# A minibinder against an SOS response repressor

Our target was the SOS response transcriptional repressor, a RecA-mediated autopeptidase, from Comamonadaceae, possibly just one domain of it.

Here is the target sequence: MYSIDIFDSPWPVPYDVAVRALALPVSRVSVQAGFPSPADDFMVERLDIMKLLVKHPQATYFWRVRGDSMVGANIHDGSILAIDRAIKPKHMHVVVAVVDGECTCKYLHQRAGRVKLQAANPTYPDIVPKDSQTIEVWGVARGCITLFPT

And here is the starting binder, 92 residues long: SETEGEKKVRQAKDRDLIKAFNKVKQYLRENRLDEAHALVSEKYRKYPNDRNLEFMAKFIQWAKEDPEVREKIKEFLIELMGFLIKKYKRQL

A model of the two together, with the target as the first chain:
Amino acid sequence: MYSIDIFDSPWPVPYDVAVRALALPVSRVSVQAGFPSPADDFMVERLDIMKLLVKHPQATYFWRVRGDSMVGANIHDGSILAIDRAIKPKHMHVVVAVVDGECTCKYLHQRAGRVKLQAANPTYPDIVPKDSQTIEVWGVARGCITLFPT
Amino acid sequence: SETEGEKKVRQAKDRDLIKAFNKVKQYLRENRLDEAHALVSEKYRKYPNDRNLEFMAKFIQWAKEDPEVREKIKEFLIELMGFLIKKYKRQL
């Protein structure tokens, strides 16, 4: 089996696929004699983080961001975005968009009928649609996971 | 910058992969997972440094082995290949 980081895909990975790939270790220790299991309470608490991050599981995808264009939004190189395609994009949402066939993460600047993509880093220019350039807002980022080195 | 010779090699690869990915998408839609895997594996042997081909081969094999996520993997791979086909066509 190949060793591959599923989040390094050039296309966002569906929630169900990511969950299956990252299946948590499951203890098979049985609770005897019908006592309520602390594992039931513990399992609910372990899943609460995913409920905070994932509101619409069937419309949620994960994608690893590369680069530093969104550091002002606390999104860093290697952060994994939770992208929700059920949320209607609005002005200044963090979005994943396809620009000339490449996925990118930016603020959606949407005012007065004009649409552009804006970095959360002043060293990056705005992405303004041009005649030959395609911009498609694919989904709204609800949050991200940034893992620090250990 | 890309030289003229490098461009010809890249364009030949891109055309080869566009054709292959359209066929693999068809195999996936028809649930012909062995044929999808065989074609992607053939292209990976031809282009062994292509991480997308490695990724796809692994995911097709996973779909063959795991009925619970099979349809979601197939949908994901079809979208990924569609995305790459558009990207490669833009670069020709």

The site centered on a target loop containing Pro10, Trp11, Val13 and Pro14. To one side lay a helix bearing Val17, Arg20 and Ala21, and to the other lay strands bearing Val98, Glu102, Glu136 and Trp138. The binder faced this surface with its helices 3 and 4.

Every structure and every effect on binding you will meet came from computation, with nothing measured at the bench. Each mutant was built from, and compared with, the best design so far, which I'll call the incumbent.

## Around the target's Ile6, Pro14 and Arg20

We began with Phe55Pro in binder helix 3, where the ring had rested against target Ile6 and Ser9. Predicted binding after the substitution was about the same, and the incumbent stayed. The proline only grazed target Ile4, which suggests that the ring contributed little in this starting arrangement.

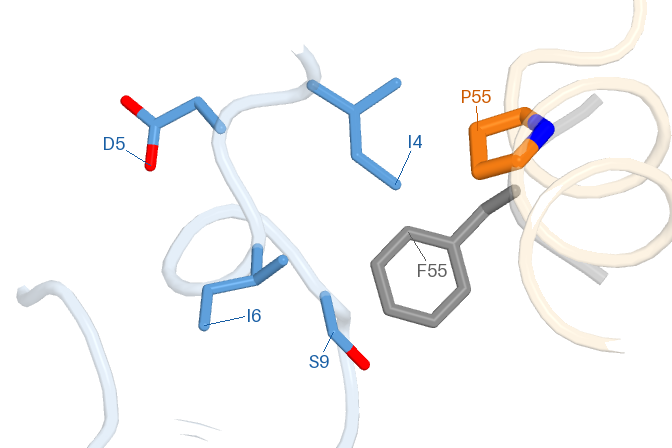
Phe55Pro, with the old side chain in gray, the new one in orange, and target Ile4, Asp5, Ile6 and Ser9 in blue. The close-ups each come from a single predicted structure, whose polar contacts are dashed; the text goes by what most predictions agree on, which may be fewer bonds.

Next came Asp66Thr+Val69Gln+Phe83Trp. Binder Asp66, in a loop, had formed a salt bridge with target Arg20. On helix 4, Val69 had touched that same arginine, and Phe83 had met target Pro10, Trp11, Gly101 and Glu102. All told, this mutant was predicted to bind more weakly, and it was dropped. It could not be placed reliably on the target, and no single substitution can take the blame.

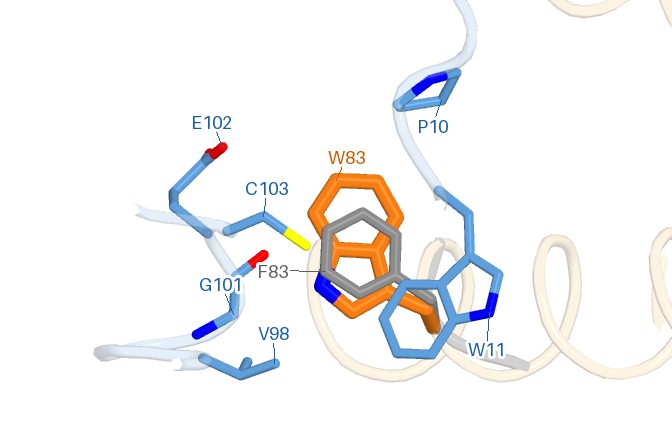
Phe83Trp, laid onto the earlier design's pose, near target Pro10, Trp11, Gly101 and Glu102.

Phe76Met replaced a helix 4 ring that lay along target Trp11, Pro12, Val13 and Pro14. The prediction was a better binder, and it became the incumbent. Methionine kept to target Val13 and Pro14, while binder Arg51 gained a salt bridge with target Asp8 and binder Glu79 gained a hydrogen bond to target Trp138. A slimmer, flexible side chain may have let the helices settle more favorably.

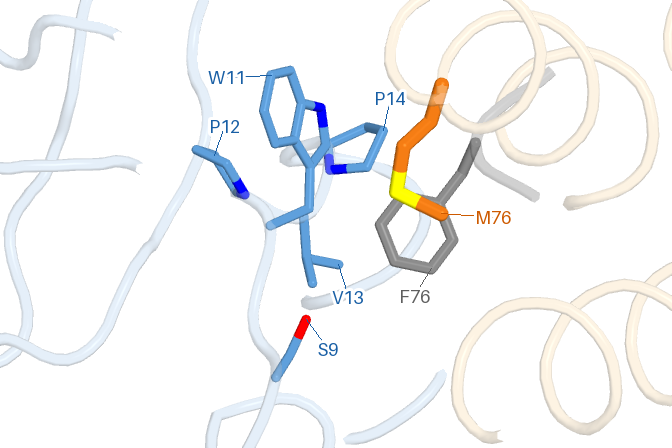
Phe76Met beside target Trp11, Pro12, Val13 and Pro14.

Then we modelled Trp62Phe in helix 3, where tryptophan touched target Ile4, Ile6, Val17, Arg20 and Ala21. It appeared to enhance predicted binding and was carried forward. Phenylalanine held on to the target helix and traded the isoleucines for target Tyr2. Binder Lys72 also shifted from target Asp16 to the backbone of target Gln58. Perhaps the smaller ring fitted more easily against that helix.

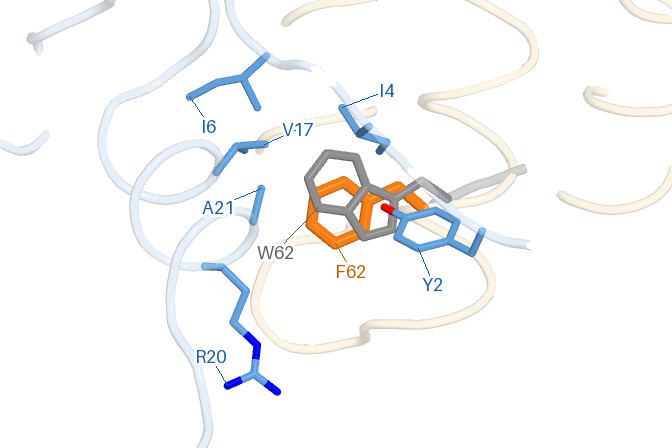
Trp62Phe among target Tyr2, Ile4, Ile6, Val17, Arg20 and Ala21.

Lys72Met altered that helix 4 lysine, which leaned on target Pro14 while hydrogen bonding to the Gln58 backbone. The substitution was computed to reduce affinity, so lysine stayed. Methionine touched target Pro14 and Asp16 but could not donate the hydrogen bond, and binder Glu68 lost its salt bridge with target Arg20. The new packing apparently did not repay those polar losses.

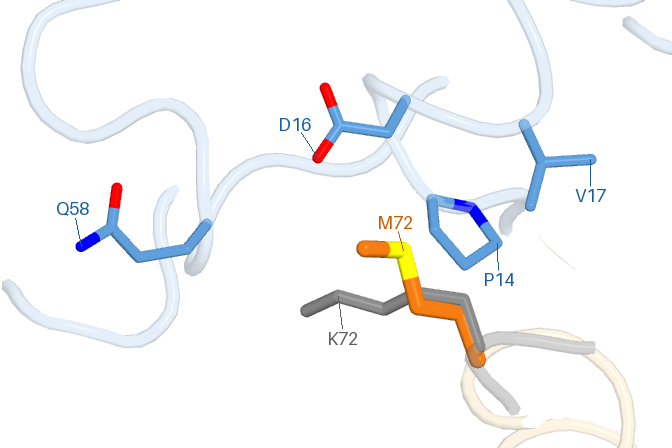
Lys72Met with target Pro14, Asp16, Val17 and Gln58.

## The target's Trp11 loop and its surroundings

Phe55Met brought us back to helix 3, where the ring by now covered target Ser9, Pro10, Trp11 and Val13. Predicted binding after this change was weaker, and it was not kept. Methionine reached only Ser9 and Pro10. The ring had probably become more valuable once it engaged Trp11, which would explain why proline was tolerated earlier.

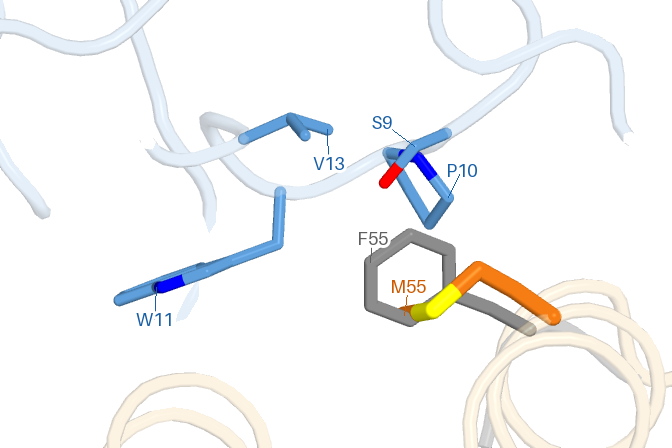
Phe55Met against target Ser9, Pro10, Trp11 and Val13.

Glu79Asp shortened a helix 4 side chain that lay against target Trp11 and Trp138, hydrogen bonded to the latter, and formed a salt bridge with target Arg85. Overall, the mutant was expected to bind more weakly, and glutamate remained. Aspartate made no lasting contact, and binder Met76 lost a contact it had acquired with target Trp11. With the charge unchanged, the likely problem was reach.

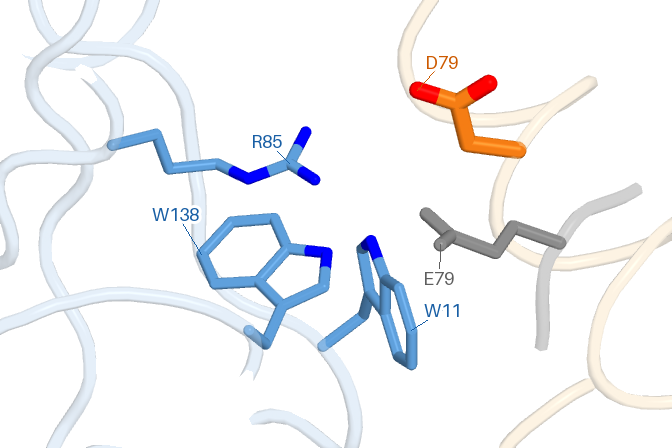
Glu79Asp with target Trp11, Arg85 and Trp138.

Now consider Tyr44Leu+Tyr47Trp+Lys86Pro. Binder Tyr44, in helix 2, and Tyr47, in a loop, had no consistent contact with the target, while Lys86 in helix 4 formed a salt bridge with target Glu136. This one was modelled as a better binder, and all three substitutions entered the incumbent. None of the new residues held a contact with the target. Binder Arg90 gained a hydrogen bond to target Thr134, and binder Lys87 moved off target Gly101. These contacts do not readily explain the gain, and we cannot tell which substitution produced it.

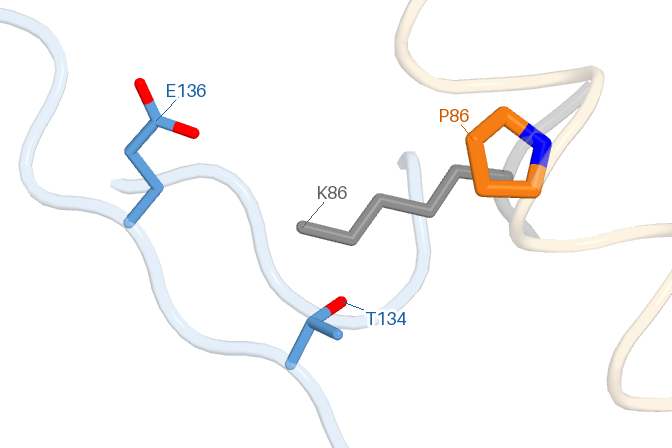
Lys86Pro near target Thr134 and Glu136.

Leu80Gln changed a helix 4 leucine that sat against target Trp11. In the model it appeared to impair binding, and leucine was retained. Glutamine still touched Trp11, but the binder's helix 3 contacts rearranged: Asn52 and Met56 met that tryptophan, while Arg51 lost its salt bridge with target Asp8 and Phe59 left target Val17. A polar amide may have suited the indole ring less well than leucine did.

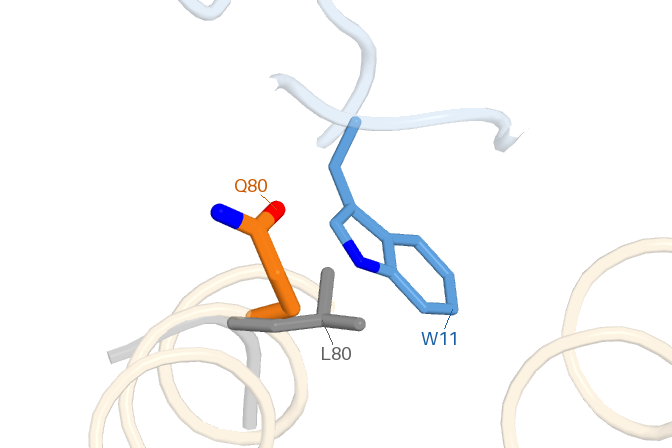
Leu80Gln beside target Trp11.

Arg51Met+Asn52Phe+Leu80Glu involved both helices. On helix 3, Arg51 had bonded to the side chain and backbone of target Asp8, and Asn52 had touched target Pro10. Binder Leu80, as we saw, met target Trp11. The combination was computed to reduce affinity greatly and was discarded. No trustworthy bound arrangement emerged. Losing a salt bridge and putting a charge against Trp11 are both plausible causes, but neither was isolated.

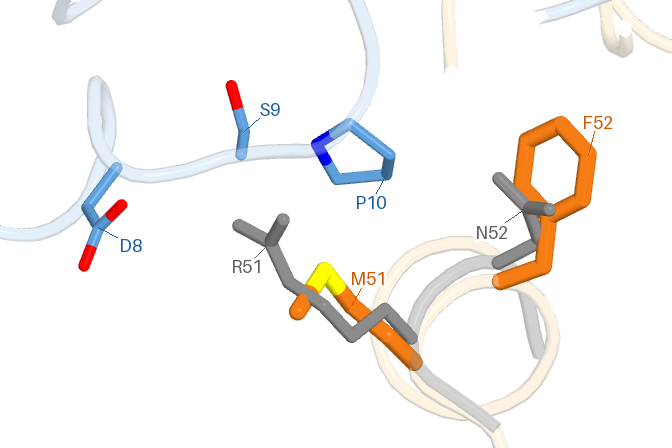
Arg51Met and Asn52Phe, laid onto the earlier design's pose, with target Asp8, Ser9 and Pro10.

Ala57Val+Phe59Gln+Leu80His changed that leucine again, along with helix 3 residues Ala57, which had no regular target partner, and Phe59, which touched target Ile6, Val13 and Val17. Predicted binding afterwards was about the same, so the incumbent stood. Valine stayed out of contact and glutamine merely brushed Val17. Histidine lay against target Pro10 and Trp11, and binder Lys87 regained target Gly101. Gains around the histidine might have offset losses at position 59, or each change might have mattered little.

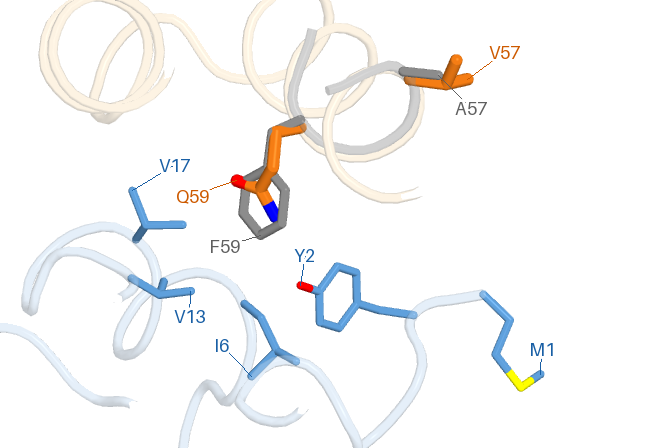
Phe59Gln and Ala57Val with target Met1, Tyr2, Ile6, Val13 and Val17.

## Where the Trp11 loop meets the target's strands

Phe83Leu replaced a helix 4 ring that now spanned target Trp11, Val98, Glu136 and Trp138. On balance, the mutant was predicted to bind more weakly, and it was set aside. Leucine kept only Trp11 and Val98, and binder Arg90 lost its hold on target Thr134. Leucine was probably too small to cover the whole patch.

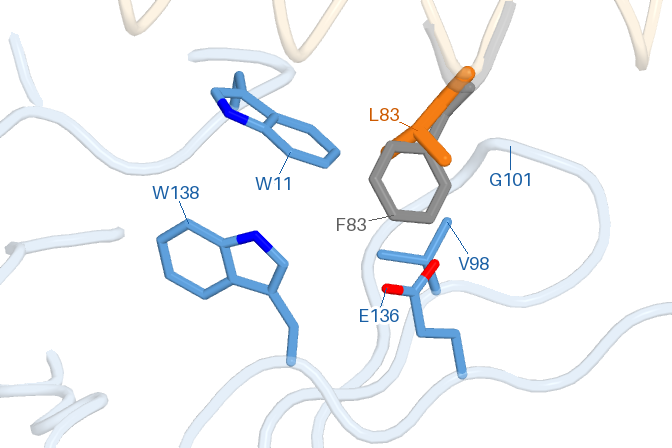
Phe83Leu among target Trp11, Val98, Gly101, Glu136 and Trp138.

Phe55Leu revisited the helix 3 ring, then lying over target Ser9, Pro10 and Trp11. The prediction was a far worse binder, and phenylalanine stayed. Like methionine, leucine touched Ser9 and Pro10 but missed Trp11, and binder Asn52 also lost target Pro10. That again points to the ring's contact with Trp11, although the contacts alone do not explain so large a drop.

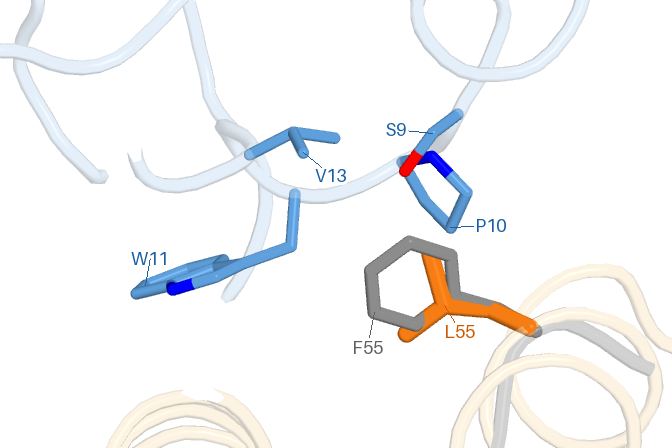
Phe55Leu against target Ser9, Pro10, Trp11 and Val13.

We next modelled Glu79Asn, at the glutamate linking target Trp11, Arg85 and Trp138. It appeared to weaken predicted binding and was not adopted. Asparagine only skimmed the tryptophans, with neither the salt bridge nor the hydrogen bond. Taken with the aspartate result, this suggests that length mattered here, possibly along with charge.

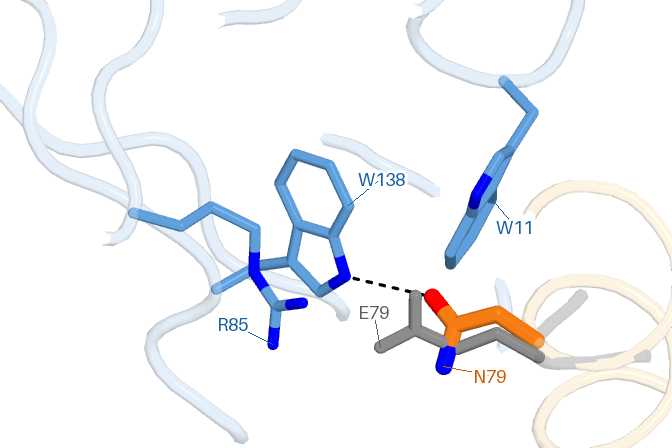
Glu79Asn with target Trp11, Arg85 and Trp138.

Phe83Asn put a small amide in place of the ring that met target Trp11, Val98, Glu136 and Trp138. Computed affinity fell, leaving the incumbent in place. Asparagine retained only Trp11. Distant contacts shifted too: binder Glu65 gained a hydrogen bond to target Tyr2, while binder Arg51 and Lys72 lost theirs to the target backbone. As with leucine, reduced coverage of the strands was the likely cost.

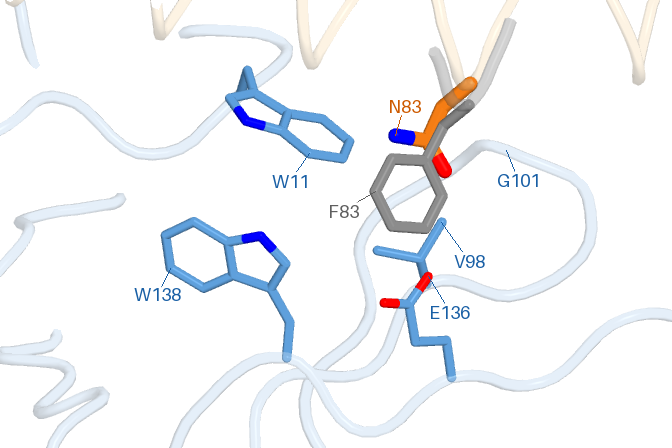
Phe83Asn among target Trp11, Val98, Gly101, Glu136 and Trp138.

Arg51Asn+Ile73Met+Lys87His ranged across the interface. Binder Arg51 had held target Asp8. On helix 4, Ile73 had touched target Val17, and Lys87 had bonded to the backbone of target Asp100 and paired with target Glu102. Predicted binding after these substitutions was far weaker, and they were dropped. The mutant's placement was too uncertain to read contacts from. Removing positive charges opposite acidic residues may have hurt, but I cannot separate that from Ile73Met.

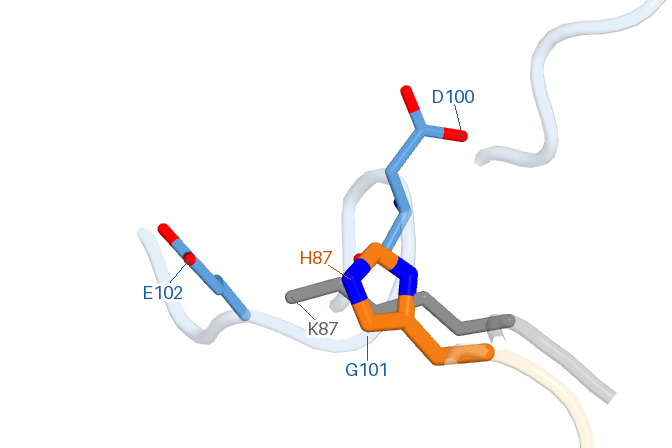
Lys87His near target Asp100, Gly101 and Glu102.

## The whole interface

The best design overall carried Tyr44Leu+Tyr47Trp+Trp62Phe+Phe76Met+Lys86Pro. It was predicted to bind far better than the start, and its interface was modelled with confidence.

Here is its sequence: SETEGEKKVRQAKDRDLIKAFNKVKQYLRENRLDEAHALVSEKLRKWPNDRNLEFMAKFIQFAKEDPEVREKIKEMLIELMGFLIPKYKRQL

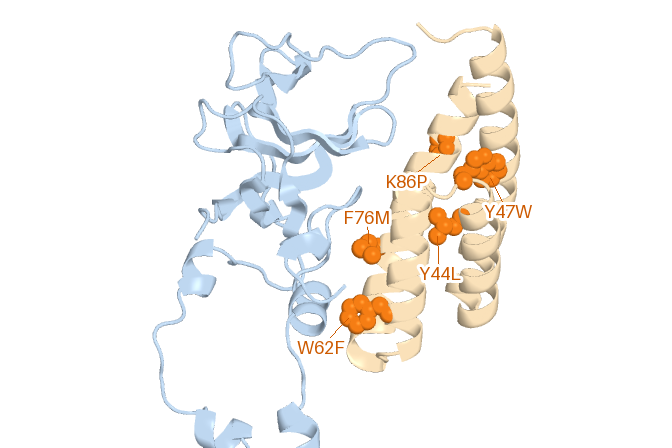
The final complex, with the target in pale blue, the binder in pale orange, and the side chains that differ from the start as orange spheres.

So what did this target want from a binder? The predictions favored a largely nonpolar surround for target Trp11, with phenylalanine at binder positions 55 and 83 and leucine over glutamine at 80. They also favored slimmer hydrophobic residues at binder positions 62 and 76: phenylalanine over tryptophan, and methionine over phenylalanine.

Around that core they favored long, charged side chains, with binder Glu79 reaching target Arg85 and Trp138, and binder Lys72 reaching the backbone of target Gln58. Binder Arg51, Asp66 and Lys87 paired with target Asp8, Arg20 and Glu102, respectively, though their value was only tested in combinations.

Finally, the predictions argued against shortening binder Glu79, removing those polar partners, or giving up the rings at 55 and 83 once both lay against the target's Trp11.